A nanobody against an actinomycete DUF2087 protein

The surface this nanobody covers is a largely hydrophobic patch of helices and neighbouring loops, edged with charged side chains. It belongs to a DUF2087 domain-containing protein from Actinomycetes. Every structure and outcome here comes from computation, and none from measurement.

The target sequence: MEFGYADPQAEKVLRTFIQDGRLVRFPAKRGRRRILLEHIAACFEPGRRFPEKEVDVVLRAWCHGGETDYVTLRRYLVDEDLLSREHGQYWRTGGWVA

The starting nanobody: QVQLVETGGGLVQAGGSLRLSCATSGFLEGVLLAGWYRQAPGKERELVASIIRGGLASYADSVKGRFTISRDNAKNTISLEMNSLKPDDTAVYYCNIILYEGGITWNWGQGTQVTVSS

Here is the predicted structure of the unmutated complex.
Amino acid sequence: MEFGYADPQAEKVLRTFIQDGRLVRFPAKRGRRRILLEHIAACFEPGRRFPEKEVDVVLRAWCHGGETDYVTLRRYLVDEDLLSREHGQYWRTGGWVA
Amino acid sequence: QVQLVETGGGLVQAGGSLRLSCATSGFLEGVLLAGWYRQAPGKERELVASIIRGGLASYADSVKGRFTISRDNAKNTISLEMNSLKPDDTAVYYCNIILYEGGITWNWGQGTQVTVSS
Repeated sequence: MEFGYADPQAEKVLRTFIQDGRLVRFPAKRGRRRILLEHIAACFEPGRRFPEKEVDVVLRAWCHGGETDYVTLRRYLVDEDLLSREHGQYWRTGGWVA
Repeated sequence: QVQLVETGGGLVQAGGSLRLSCATSGFLEGVLLAGWYRQAPGKERELVASIIRGGLASYADSVKGRFTISRDNAKNTISLEMNSLKPDDTAVYYCNIILYEGGITWNWGQGTQVTVSS
């Protein structure tokens, strides 16, 4: 399984916590967690707004069949400034921008 | 990379039915999430229906019970069966997929017009 990241540490984290396109578990260490969250944030197109229902559909797909609660995943994305929210609308605000 | 082609739109009377299809150039096995969105003039694009790799579907409240999303991995298609159509369903409908093949990409089709006349 290859994620296409130049940083070998990022590839290792993603291979550890993502199996068959799903999160198997969530990293406890913030540094490893940040890598995973930035990867998942790539699902959200910059410059678009997403109602919470649309965000949750994406996050449930990541969490389906695994140990991770999608509400916890959503909270982390906001807490790490990868998504911002206002009045039930979300948008991409963090991570690498080209 | 992956091309999406929507078909099946058109003009239909209220109460009628349409079936939209989204043909993908890639294998659906790598699709994390597939969905149908719609955008009416002057409105924001909204999610209509979605389906994950495991087959679990989700629907907007406004279409629940009338629309059905399905995926056929052998044919690389994602379909939306629309029944009991209402004028409020008039919009351009877009197919979207999120692929997971060595990375994450999101891909949109060009859209297909659905017009429901009263």

Numbering runs sequentially along each chain, with no antibody scheme. At the start, the binder's L32 and L33 in CDR1 cover the target's V57, V58, A61 and W62, framework L47 holds the target's E54, and CDR3 lies across the target's A42 and C43. Each step makes substitutions in the binder and is compared with the running best.

1. What happens when Y59R in CDR2 is combined with G103N in CDR3? The pair is predicted to be tolerated, with no real gain, so the starting design remains the running best. Y59 only grazes the target's K53, and G103 the target's F3. Neither replacement finds a lasting partner, and the binder's Y100 loses the target's F3.

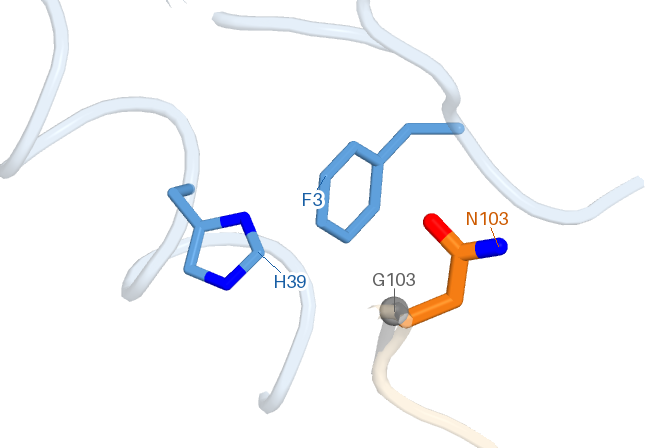
G103N near the target's F3 and H39, with the old side chain in gray, the new one in orange and target residues in blue. Dashes in these pictures mark polar contacts in a single prediction; the discussion ignores those that don't recur across predictions.

2. Does it matter which positive residue sits at CDR2 position 53? R53K is a better predicted binder and becomes the running best. The arginine hydrogen-bonds to the backbone of the target's D20, whereas lysine forms a salt bridge with that residue. This charge pairing may explain the gain, though CDR3 also rearranges: the binder's E101 takes over the target's F3, while Y100 and I104 give up some packing.

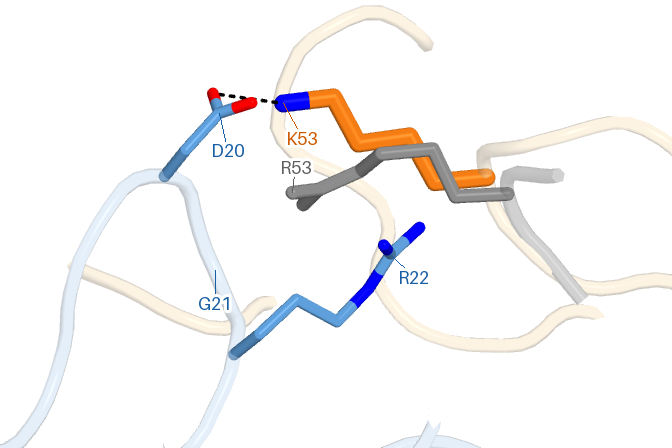
R53K with the target's D20, G21 and R22.

3. Can a flexible chain replace the CDR2 aromatic ring, as in Y59M? The variant scores below the running best and is dropped. Tyrosine only brushes the target's K53, yet with methionine the complex cannot be placed reliably. The contacts do not explain the loss.

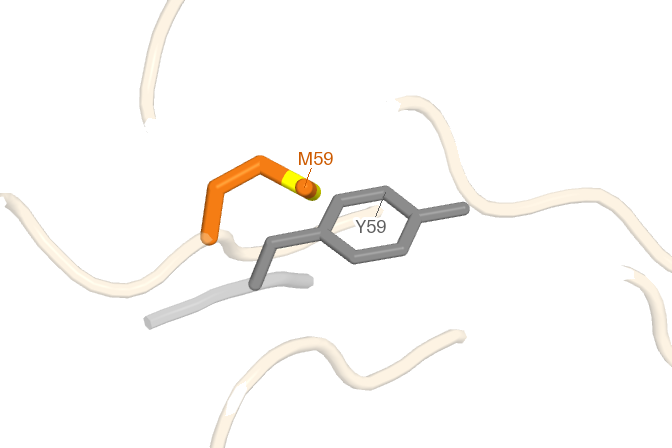
Y59M, with no target residue close enough to be drawn.

4. How does an acid fare in CDR2, with S50D? It is predicted to be severely damaging. The serine sits just within reach of the target's V57, and the aspartate variant has no dependable binding arrangement. A charge beside a hydrophobic side chain probably sheds water without finding a partner.

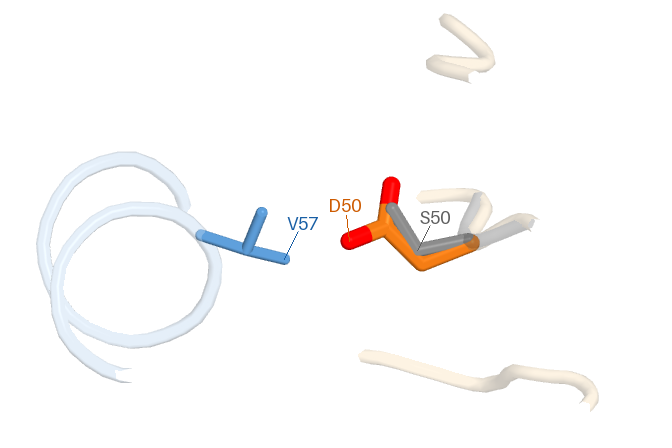
S50D laid onto the earlier design's pose, beside the target's V57.

5. What does W106R do in CDR3? The calculation strongly disfavors it. Tryptophan rests against the target's A42, F44, E45 and P46, and with arginine the model settles on no clear complex. Although E45 offers an opposite charge, a flexible cation seems a poor substitute for a ring on this loop.

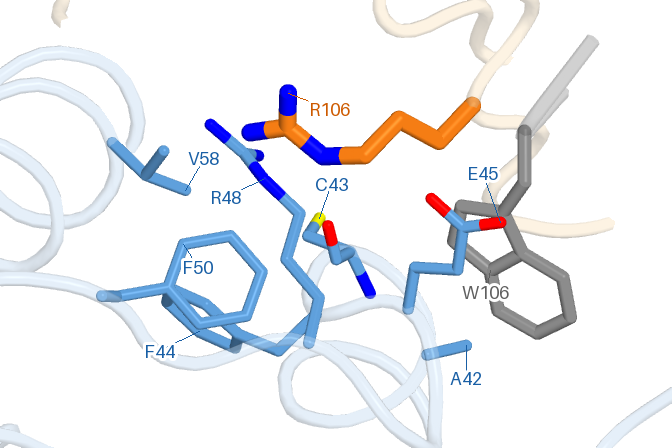
W106R laid onto the earlier design's pose, near the target's A42, F44, E45 and R48.

6. And what of W106Y at the same position? It is expected to enhance affinity and is carried forward. Tyrosine keeps the packing against the target's E45 and P46 and hydrogen-bonds to the A42 backbone. The whole binder shifts: its Y37 reaches the target's R48, its L33 trades the target's V57 and A61 for C43, and its L32 leaves A61. The smaller ring may allow a better seating overall.

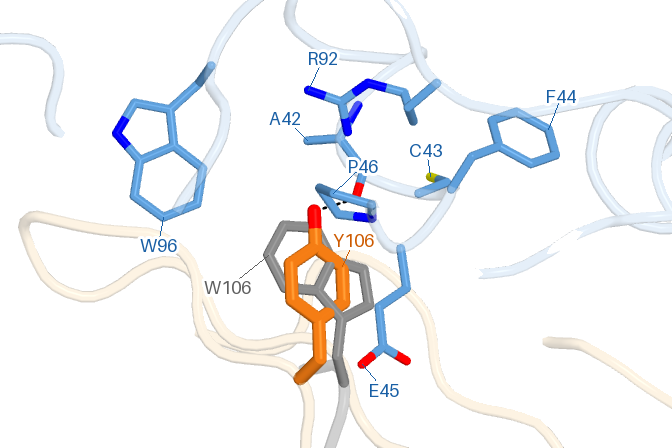
W106Y with the target's A42, E45, P46 and R92.

7. What comes of pairing I52L in CDR2 with Y100F in CDR3? Together they are predicted to be advantageous, and both join the running best. Leucine covers the target's A61 and W62 just as isoleucine does. Y100 leans on the target's Y5, while phenylalanine also reaches F3 and W96, an aromatic cluster that plausibly suits a nonpolar ring. Neither substitution is tested alone, so the credit cannot be divided.

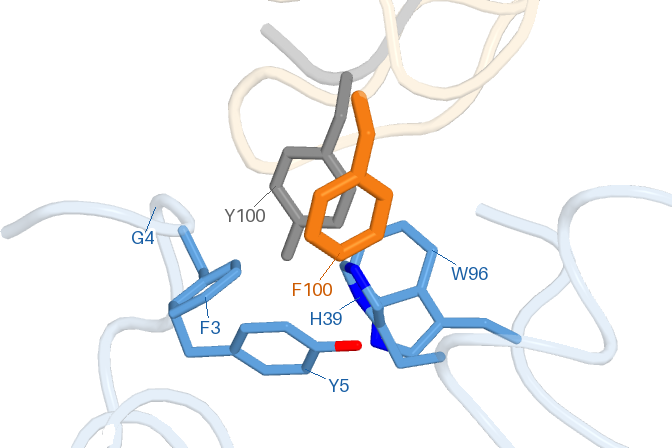
Y100F among the target's F3, Y5 and W96.

8. Could a small polar side chain serve in CDR3, with Y106N? This is a far poorer predicted binder. In the running best, tyrosine lies against the target's E45 and P46 and hydrogen-bonds to both the A42 backbone and R92. Asparagine yields no trustworthy complex, presumably because it lacks the ring and the reach to span these partners.

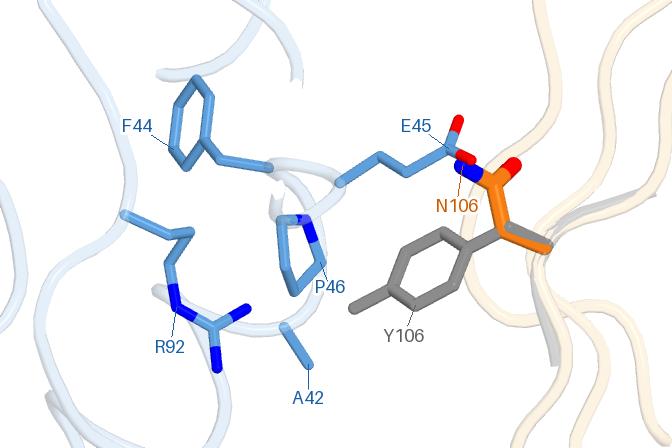
Y106N laid onto the earlier design's pose, near the target's A42, E45, P46 and R92.

9. How does the interface take S58F in CDR2? The variant scores far below the running best. Serine hydrogen-bonds to the backbone of the target's V57 and nestles against V57, R60 and A61. Phenylalanine still touches V57 and A61 but loses the bond and R60. The binder's L47 also loses its backbone bond to the target's E54, though Y37 picks up that residue, suggesting that the ring disturbs the surrounding fit.

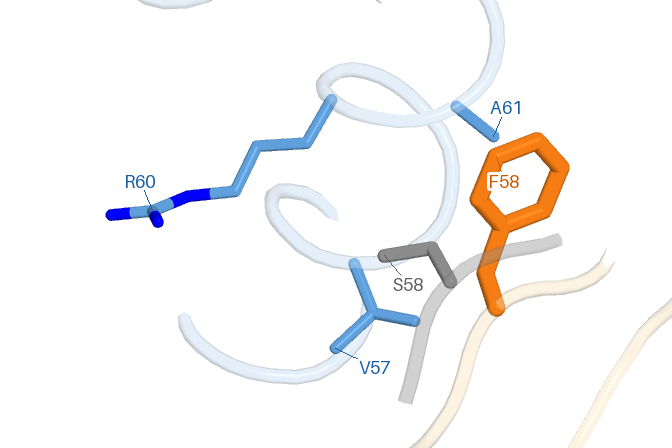
S58F with the target's V57, R60 and A61.

10. What if L32F in CDR1 accompanies F100Y in CDR3? The combination is expected to reduce affinity and is set aside. Position 32 keeps the target's A42, C43 and W62 but loses H39. Position 100 keeps the target's F3 and Y5 and exchanges W96 for G4. Either change could be responsible.

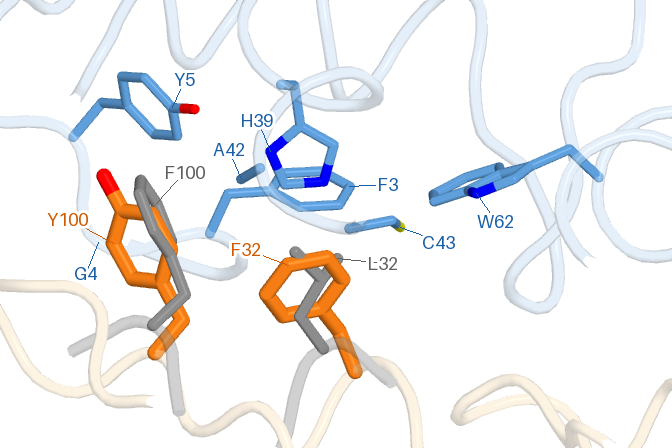
F100Y and L32F with the target's F3, G4, Y5, H39, A42, C43 and W62.

11. How does Y59R behave alone, on the present design? It is predicted to be very damaging. Both residues merely skim the target's V57, so direct contacts explain little, although the binder's Y37 loses the target's R48. The same substitution is tolerated in step 1 alongside G103N, so its effect appears to depend on the rest of the design.

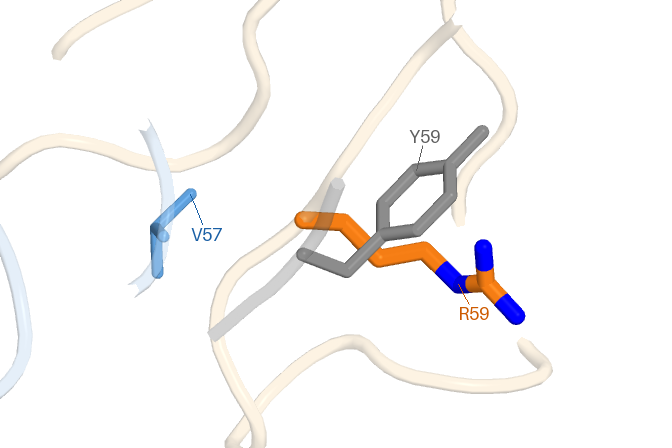
Y59R beside the target's V57.

12. Is the original CDR3 residue interchangeable with the current one, through Y106W? The reversal is heavily disfavored by the calculation. Tryptophan keeps the bond to the target's A42 backbone and the packing on E45 and P46, but loses the bond to R92. The binder's Y37 also leaves the target's R48, and its F100 leaves W96. Tyrosine's hydroxyl and narrower ring both seem to matter.

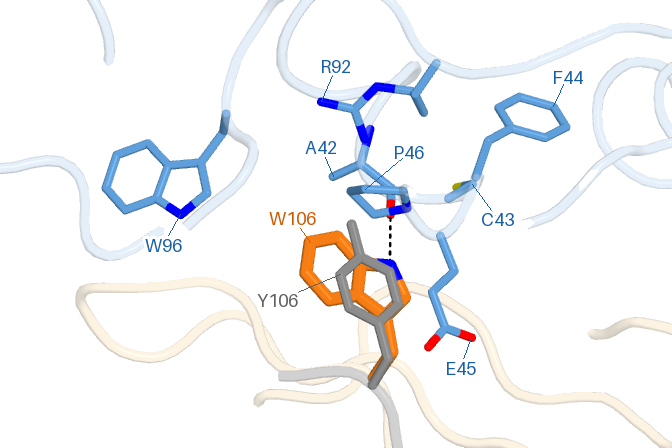
Y106W with the target's A42, E45, P46, R92 and W96.

13. What does a branched aliphatic residue do in CDR2, with S58I? It gives a poorer predicted binder. Isoleucine touches the target's V57 and A61 but cannot make serine's hydrogen bond, and it loses R60. Nearby, the binder's L47 loses its backbone bond to the target's E54 and its packing against V57. New contacts from the binder's Y37 and L56 apparently do not compensate.

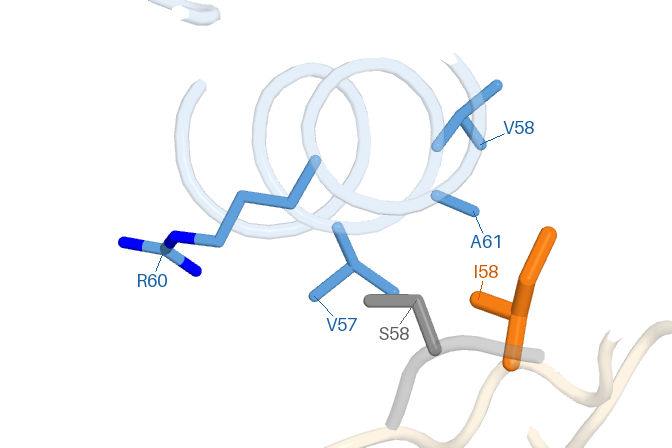
S58I with the target's V57, V58, R60 and A61.

14. Is hydrophobicity enough in CDR3, as with Y106I? The substitution is expected to reduce affinity sharply, and the binder's placement becomes uncertain. Isoleucine has neither a flat face for the target's E45 and P46 nor a polar group for A42 and R92, which probably accounts for the loss.

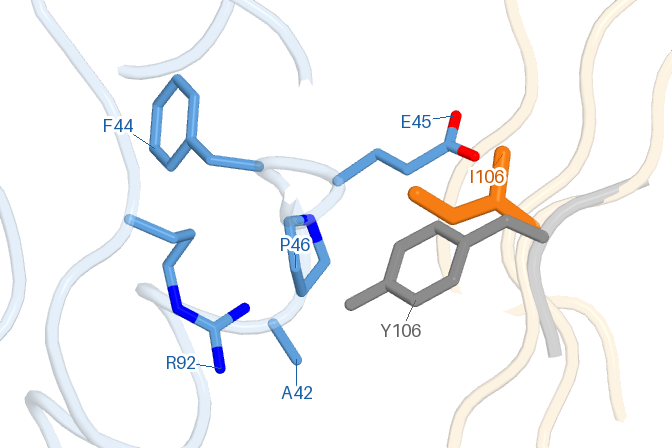
Y106I laid onto the earlier design's pose, near the target's A42, E45, P46 and R92.

15. What about S58V, closer to serine in size? It scores below the running best. Valine touches the target's V57 and A61 but loses R60 and the bond to the V57 backbone. All three replacements lack that bond and the bulkiest fares worst, so both the hydroxyl and small size probably count.

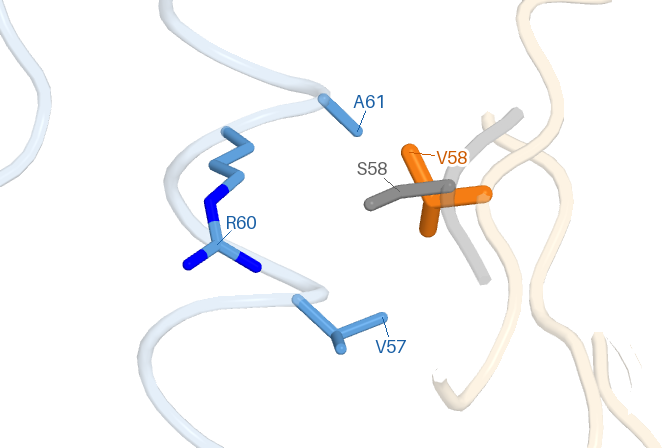
S58V with the target's V57, R60 and A61.

16. Does side-chain shape matter in CDR1, with L33M? The change is predicted to be neutral, and leucine stays. Both residues lie against the target's C43 and V58, so this spot seems to accept either medium-sized hydrophobic chain.

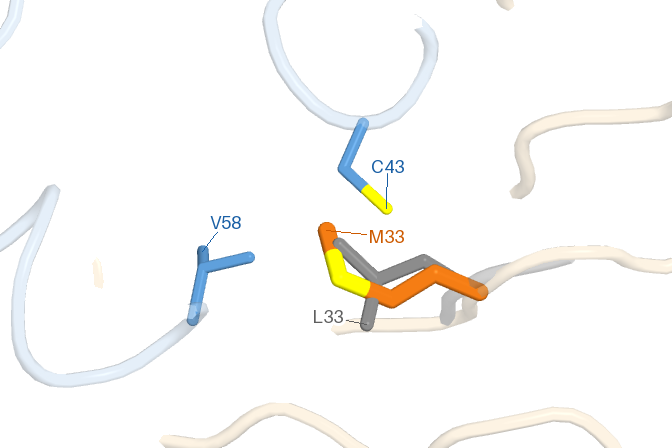
L33M with the target's C43 and V58.

17. What follows from G103F in CDR3? It is a much poorer predicted binder. Glycine makes only glancing contact with the target's W96, and phenylalanine leaves the complex poorly defined. Since asparagine is tolerated here in step 1, albeit in an earlier design and with Y59R, the ring's bulk is a likelier cause than a strict need for glycine.

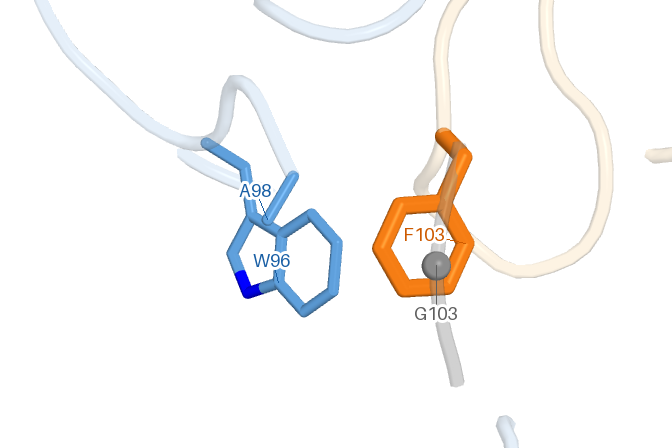
G103F laid onto the earlier design's pose, near the target's W96 and A98.

18. What does proline do in CDR3, with I104P? The calculation favors it, and it enters the running best. Isoleucine touches the target's W96, while proline touches both W96 and A42. The binder's F100 gains the target's G4 and A42, although Y37 loses the target's R48 and the binder's R45 comes near that like charge. Proline may stiffen the loop in a shape that fits.

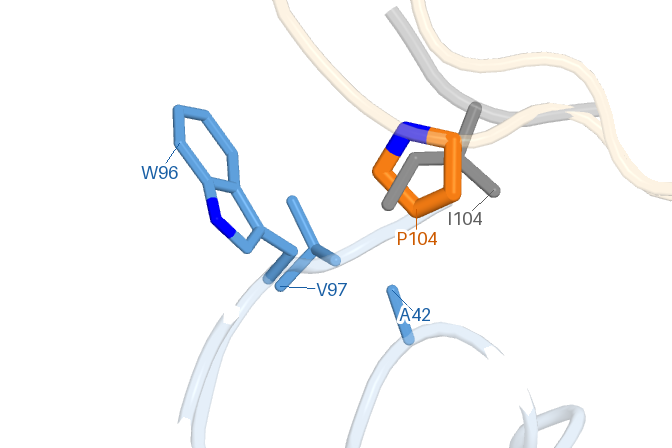
I104P with the target's A42, W96 and V97.

The best design overall carries I52L, R53K, Y100F, I104P and W106Y. It is a far better predicted binder than the start, with a confidently modelled interface.

Its sequence: QVQLVETGGGLVQAGGSLRLSCATSGFLEGVLLAGWYRQAPGKERELVASILKGGLASYADSVKGRFTISRDNAKNTISLEMNSLKPDDTAVYYCNIILFEGGPTYNWGQGTQVTVSS

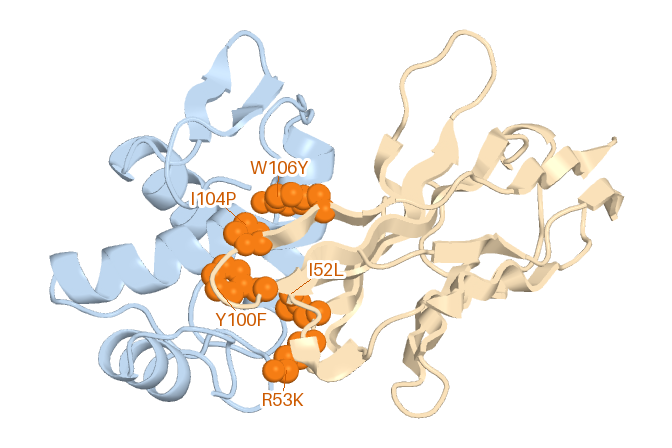
The final complex, with the target in pale blue, the binder in pale orange and side chains that differ from the start as orange spheres.

What does this target want from a binder? The predictions favor a hydrophobic core, with the binder's L32, L33, L52 and I98 covering the target's A42, C43, V58, A61 and W62, and framework L47 holding the target's E54 and V57. In CDR3, they favor proline at 104 against the target's W96 and phenylalanine at 100 beside Y5 and W96, although the latter is only tested in pairs. Lysine is preferred to arginine at 53, where it ends up bonded to the target's E2 backbone instead of D20.

The clearest preferences are for residues that pack and hydrogen-bond at once: tyrosine at 106, linking the target's A42, E45, P46 and R92, and serine at 58, against the target's V57 and R60. Tyrosine is also best kept at 59. The calculations argue against an acid at 50, hydrophobic replacements at 58, a bulky ring at 103 and every tested alternative to tyrosine at 106.